Interviewer: This site mixes positively charged side chains with exposed strand backbone and small nonpolar patches. How does a nanobody meet all three? The target is a PEGA domain-containing protein from Bacteroidota, and numbering runs sequentially along each chain.

Target sequence: MKQNFTTRVRYDGKTLPATIIPQHRKDGMYYEVNIPGYERFYMRWSAMDRFEVMPQAGLSLPDSLVLAVSDSIEEKTNK

Starting nanobody: QWQLVESGGGLVQAGGSLRLSCTASGFDVSRIDMGWYRQTAGNEREWVAFIYRDEPPDYADSVKGRFTISRDNAKNTVYLQMNSLKPEDTAVYYCAAWVYEDDDSGLPDGLYWGQGTPVTVSS

Predicted starting complex, target first:
């Protein structure tokens, strides 16, 4: 099983802790993202060589936070 | 080996106060990020408070103004001062530590948990 990992995310002038939980699903690898104070969300590696946020009802995330998280996961996973 | 040991939980009347402690060994609380979560039966853990290494602490909306997180580096301990307690604060409280790959801890990066300390707030 792929182990959970942590990374620091720079957003809005703050350094935020993120816990990333890799999940094997029927259609590929997903990454559950947990940041204190934010709603849990999921990302996957896309055909455009970028992480993308999975659609979720009622979820609204700043684009700059999504980019910061994507960059951190990409670095930790050597994408 | 590492340890996170919570203490200070118990039974308290609504409107009362408790101070929770989380004493770390195998971690240097001054070099990592720490927080408190809580959990009621049948529910997911709920974030309560977070203390950043070099930044002001942060709180869930439900506890702002009532709870204060602090750190005592000399005692390698993080505290949660809980005032104006309500029955809905009843939960098992867990200390959490975020360890990063570039920390000089000798531990794998990840999120680490204490065993929990139960808090019951009676009406």

Designer: The starting binder reaches the site with CDR2, CDR3 and part of its framework. All structures and outcomes here are computed predictions of the interface, not measurements. Each variant is built on the best design so far, the reference, and compared with it.

Interviewer: In CDR2, E55 forms a salt bridge with target R10, rests against K14 and T15, and hydrogen-bonds to the T15 backbone. Does E55D make a stronger predicted partner?

Designer: No, an equivalent one in the model, so the reference stays. The shorter aspartate loses target R10 but keeps the K14 contact and the backbone bond, suggesting that this bridge is dispensable.

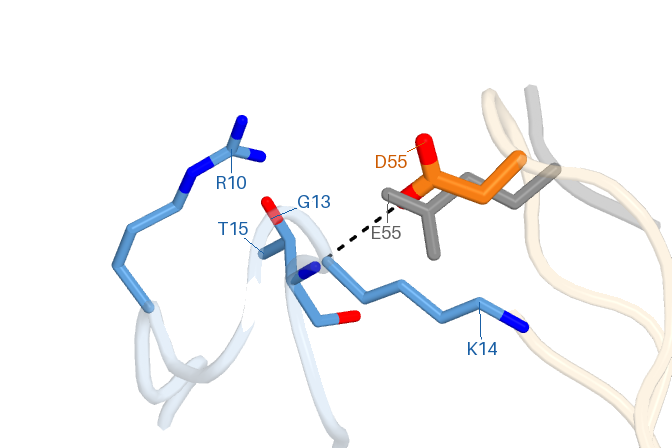
E55D beside target R10, G13, K14 and T15, with the old side chain gray, the new one orange and target residues blue. The close-ups each come from a single predicted structure, whose polar contacts are dashed; the text counts only contacts that most of the models share.

Interviewer: In CDR3, the G110 backbone hydrogen-bonds to target T6. Say whether G110E hurts or helps.

Designer: Neither, by prediction. The glutamate only grazes target Q3, N4 and T6. Binder D109 gains backbone bonds to T6, which may make up for the lost one.

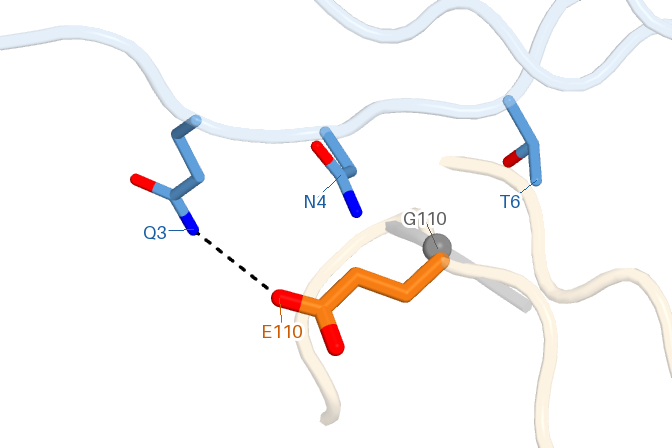
G110E with target Q3, N4 and T6.

Interviewer: Binder V99 bonds through its backbone to target T6, while Y100 lies against target T6, T7, R8 and P17. Does V99N/Y100I outperform the reference?

Designer: It is predicted to underperform, and has no reliable bound arrangement. Losing the broad aromatic surface is a plausible cause, but the two replacements cannot be separated.

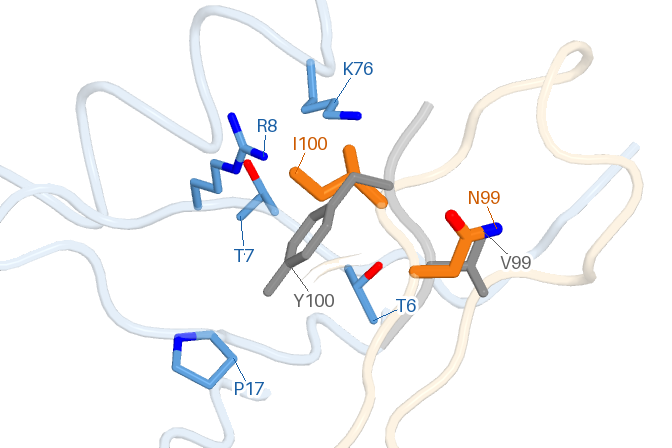
V99N/Y100I with target T6, T7, R8, P17 and K76.

Interviewer: Binder R53, in CDR2, sits near the like charge of target R8. Does R53H/Y100D, which also replaces that same tyrosine, cost us anything?

Designer: Yes, a great deal of predicted binding is lost, and the binder's placement is uncertain. Any relief of repulsion may be outweighed by exchanging a packing ring for a small acid, though neither replacement is isolated.

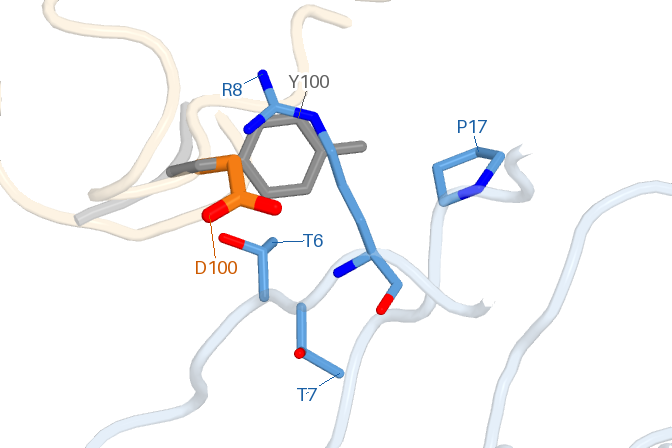
Y100D with target T6, T7, R8 and P17, the variant laid onto the earlier design's pose.

Interviewer: Back to binder E55, the partner of target R10. Would you keep E55K or drop it?

Designer: Drop it; predicted binding suffers badly, with no dependable pose. Lysine would bring a positive charge near target R10 and K14, so repulsion is the likely reason.

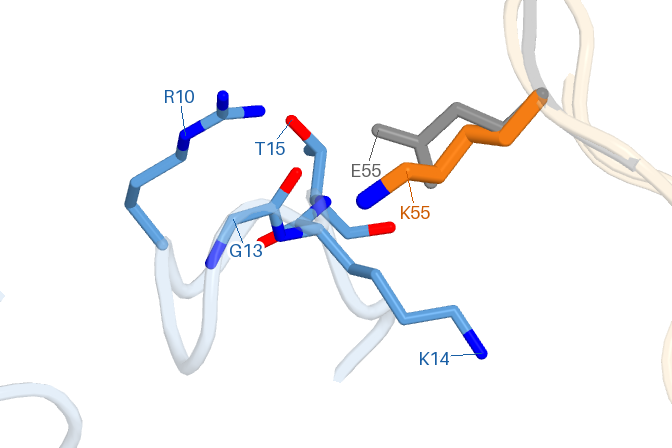
E55K with target R10, G13, K14 and T15, the variant laid onto the earlier design's pose.

Interviewer: F50 in CDR2 rests on target P17, and D103 in CDR3 pairs with target R8. Does F50W/D103G impair binding?

Designer: Yes, predicted binding is severely impaired, and the complex cannot be placed with confidence. Tryptophan may crowd the proline, while glycine removes a charge partner and may loosen the loop. Either could be responsible.

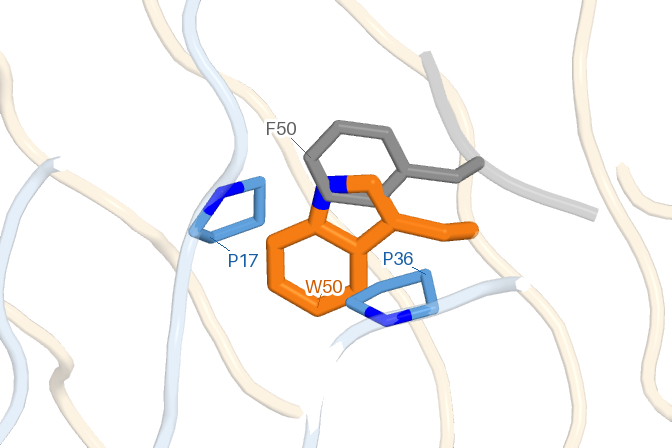
F50W with target P17 and P36.

Interviewer: Y52 in CDR2 lies against target L16 and P17. Does Y52R give the target a stronger partner?

Designer: Yes, a far stronger one by prediction, and it becomes the reference. R52 hydrogen-bonds to the backbone of target T15. Binder F50 gains contact with target P36, while binder W98 leaves target T6. Removing the bulky ring may let the surfaces settle together, though the contacts do not fully explain so large a gain.

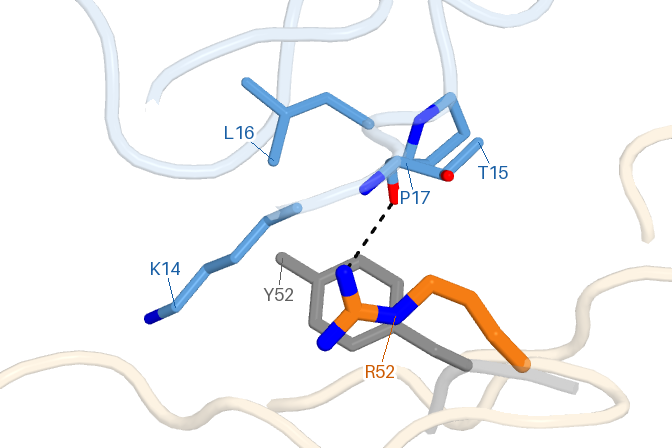
Y52R with target K14, T15, L16 and P17.

Interviewer: In this reference, D33 in CDR1 forms a salt bridge with target R8. Does D33N hurt or help?

Designer: It hurts predicted binding greatly. Asparagine merely brushes target P17, and the bridge from binder E101 to target K76 also disappears. The amide is about the size of the acid, which points to the charge as what matters.

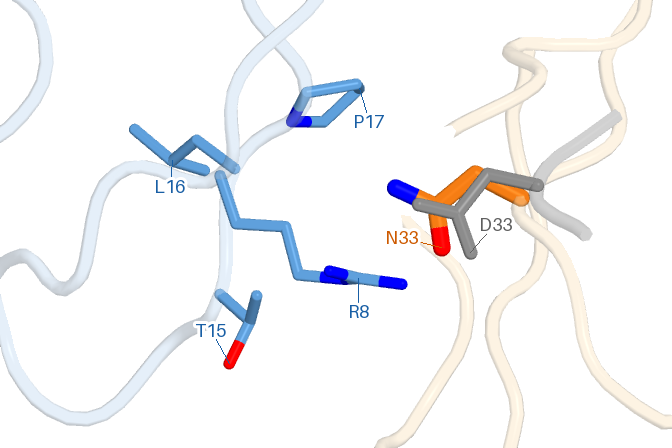
D33N with target R8, T15, L16 and P17.

Interviewer: D58 in CDR2 pairs with target K14. Is it correct to say that D58Y outperforms the reference?

Designer: No, modelled performance is on par, so D58 stays. Tyrosine settles against target L16, perhaps compensating for the lost bridge. Nearby contacts shift too: binder D33 loses target R8, and binder R52 trades its backbone bond to target T15 for packing.

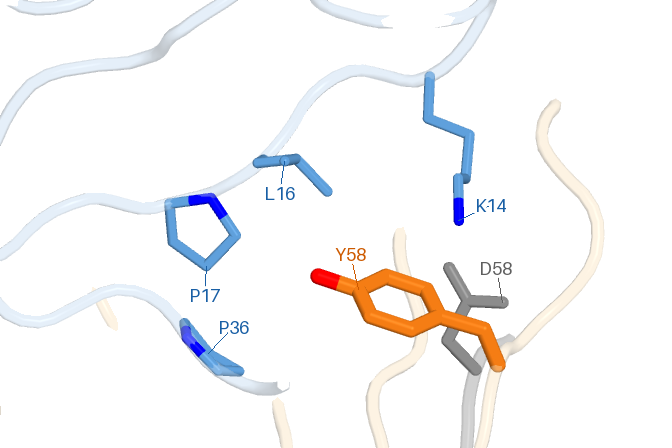
D58Y with target K14, L16, P17 and P36.

Interviewer: Binder F50 touches target P17 and P36. D109 in CDR3 touches target F5, bonds to the T6 backbone and pairs with K76. Does F50L/D109E cost us anything?

Designer: No, it gains predicted binding, and both replacements join Y52R in the reference. L50 keeps only target P17, and E109 makes the same contacts as the aspartate. A smaller nonpolar group or a longer acid may fit more comfortably, but the contacts do not reveal which.

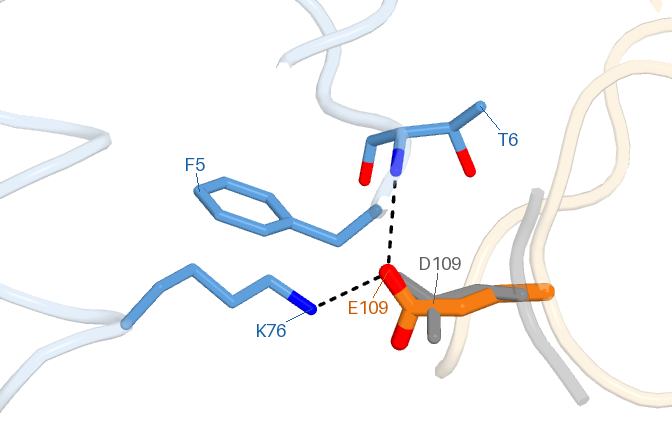
D109E with target F5, T6 and K76.

Interviewer: Binder R52 bonds to the backbone of target T15. Would you keep R52V or drop it?

Designer: Either way; predicted binding hardly shifts, and R52 stays. Valine rests against T15 without the hydrogen bond. This suggests that the earlier gain owed more to removing tyrosine than to adding arginine.

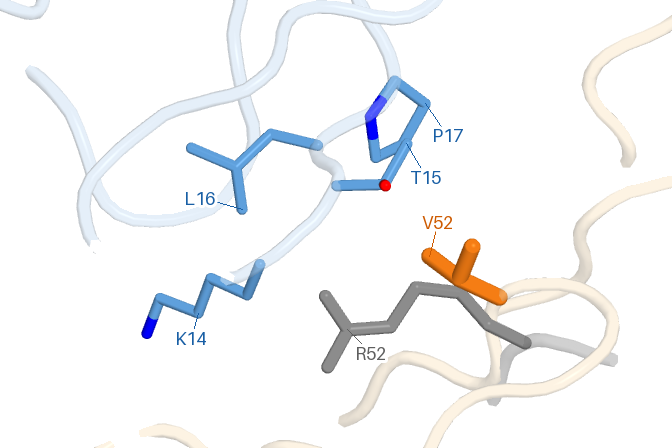
R52V with target K14, T15, L16 and P17.

Interviewer: Binder D58 now both lies against target K14 and pairs with its charge. Does D58N impair binding?

Designer: Yes, predicted binding is impaired. Asparagine scarcely reaches K14, so it probably gives up the attraction without supplying the packing that tyrosine offers.

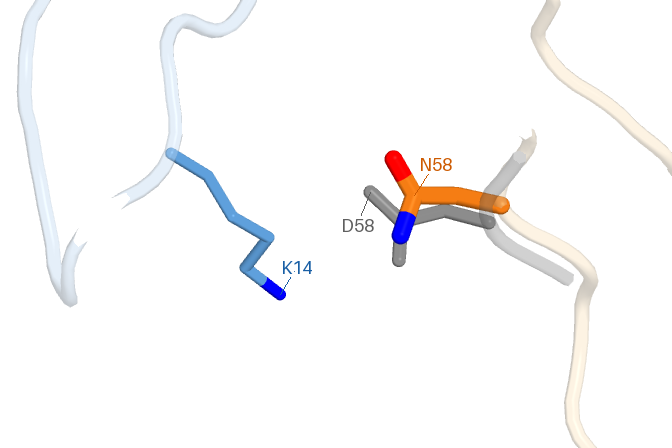
D58N with target K14.

Interviewer: E101 in CDR3 forms a salt bridge with target K76. Could E101D make a stronger partner?

Designer: The prediction is an equivalent one, so E101 stays. Aspartate keeps the bridge, and binder D102 gains one with target R8. Either length of acid seems to serve.

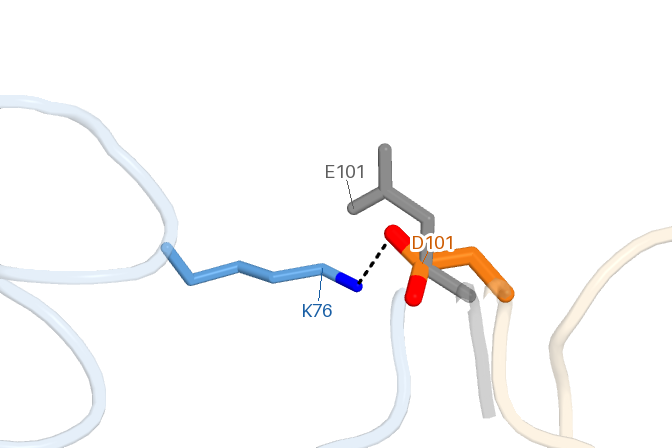
E101D with target K76.

Interviewer: Binder E109 engages target F5, the T6 backbone and K76. Say whether E109M hurts or helps.

Designer: Neither, in the model, and the reference is unchanged. Methionine loses the polar links but lies against target M1 and F5. Nonpolar contact may substitute for charge pairing here.

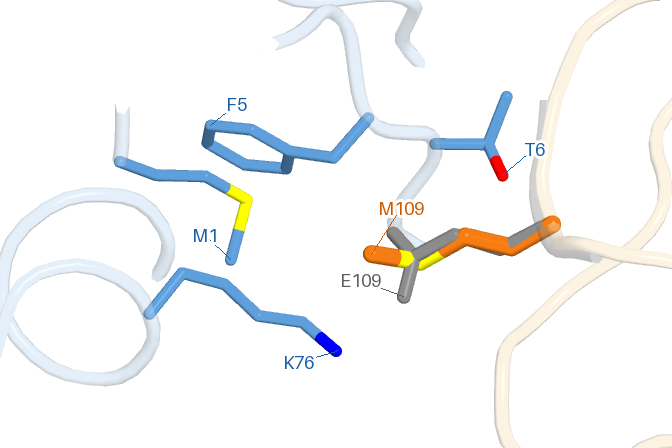
E109M with target M1, F5, T6 and K76.

Interviewer: Binder D33 pairs with target R8, while L111 in CDR3 only skims target T6 and T19. Does D33S/L111D outperform the reference?

Designer: No, it underperforms by a wide predicted margin and adopts a different pose. S33 has no consistent contact, and D111 just grazes target R44. Losing the acid at 33 fits the D33N result, although the new charge at 111 may contribute.

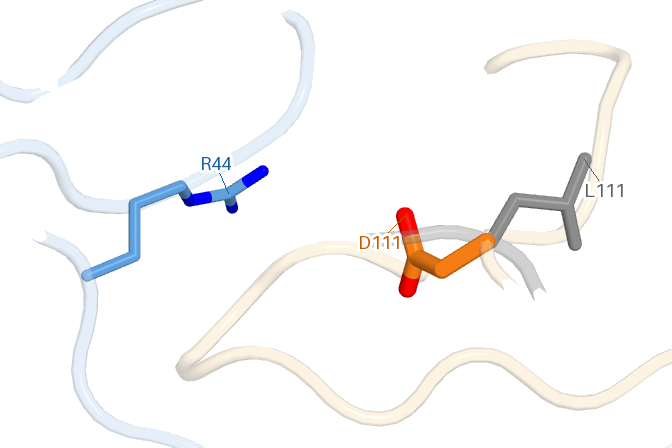
L111D with target R44, the old binder laid onto the new pose.

Interviewer: Binder L50 rests on target P17, and binder E109 still meets target F5, T6 and K76. Is there a cost to L50V/E109A?

Designer: Yes, a large loss of predicted binding. V50 hardly reaches P17, and A109 hardly reaches T6. Binder R52 also loses its backbone bond to target T15, and binder D58 its bridge to target K14. Both new side chains may be too short, but their shares are unknown.

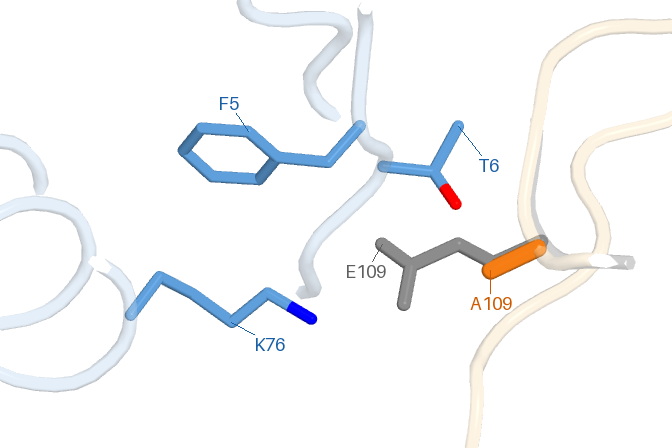
E109A with target F5, T6 and K76.

Interviewer: With binder L50 on target P17 and binder R52 bonded to target T15, would you keep or drop L50F/R52L?

Designer: Either way; computed binding is about the same, so the reference stands. F50 covers target L16, P17 and P36, and L52 meets target T15 and P17. Binder E55 and W98 lose their hydrogen bonds to the target's T15 backbone and T19, respectively, which may cancel the added packing.

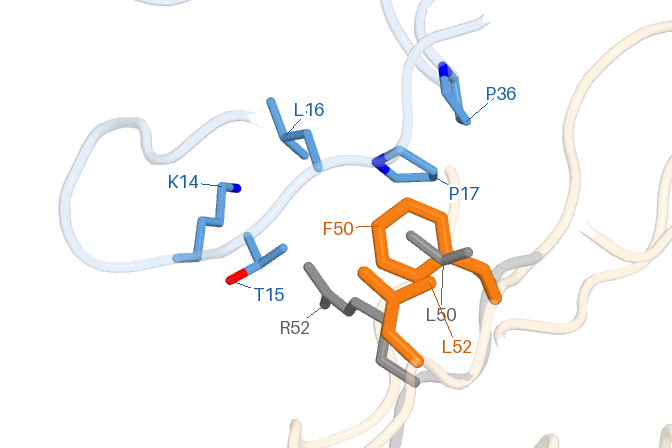
L50F/R52L with target K14, T15, L16, P17 and P36.

Interviewer: Binder Y100 lies along target T6, T7 and R8. Does Y100L impair binding?

Designer: Yes, predicted binding is heavily impaired. Leucine touches the same residues, but the backbone bond from binder G110 to target T6 is lost. The flat ring may support the loop's shape in a way that a branched side chain cannot.

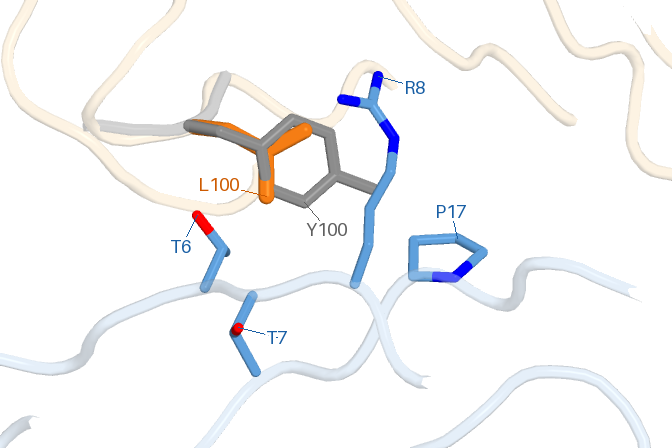
Y100L with target T6, T7, R8 and P17.

Interviewer: Binder D58 holds its salt bridge with target K14. Does D58I give the target a stronger partner?

Designer: No, a weaker one by prediction. Isoleucine only brushes target L16, apparently too little contact to repay the lost bridge.

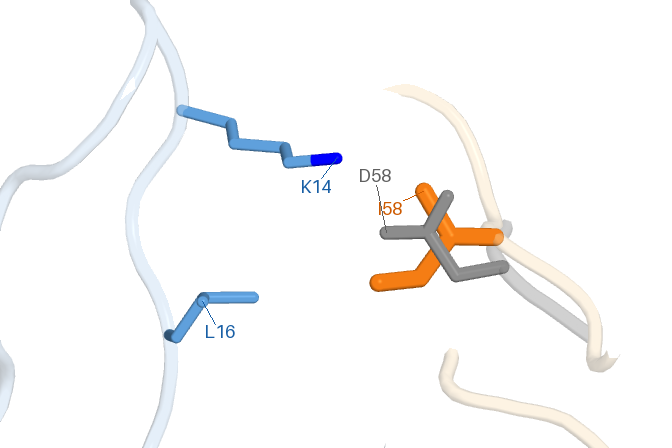
D58I with target K14 and L16.

Interviewer: Which design comes out best overall?

Designer: The one carrying F50L/Y52R/D109E. It is predicted to bind far better than the start, with a confidently modelled interface.

Final sequence: QWQLVESGGGLVQAGGSLRLSCTASGFDVSRIDMGWYRQTAGNEREWVALIRRDEPPDYADSVKGRFTISRDNAKNTVYLQMNSLKPEDTAVYYCAAWVYEDDDSGLPEGLYWGQGTPVTVSS

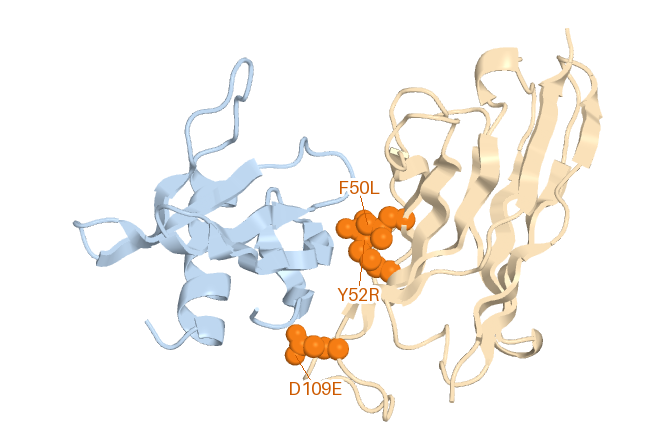
The whole final complex, with the target pale blue, the binder pale orange and the side chains of F50L/Y52R/D109E as orange spheres.

Interviewer: What does this target want from a binder?

Designer: The predictions favor acids facing its positive charges: binder D33 with target R8, E55 with R10, D58 with K14, and E101 and E109 with K76. Either acid serves at 55 and 101. Packing can apparently stand in for charge, with tyrosine at 58 or methionine at 109.

They also favor tyrosine at binder position 100, with the V99 and G110 backbones bonded to target T6. Position 50 suits leucine or phenylalanine against target P17, and 52 does better with arginine or valine than with tyrosine. Binder W47 and W98 cover the patch around target P36, and binder E44 pairs with target R40, though no variant tests those positions.

The predictions argue against neutralizing binder D33, putting a positive charge at 55, replacing the ring at 100 with a nonaromatic group, or removing the acid at 58 without adding real packing. Shortening 50 and 109 together is also disfavored.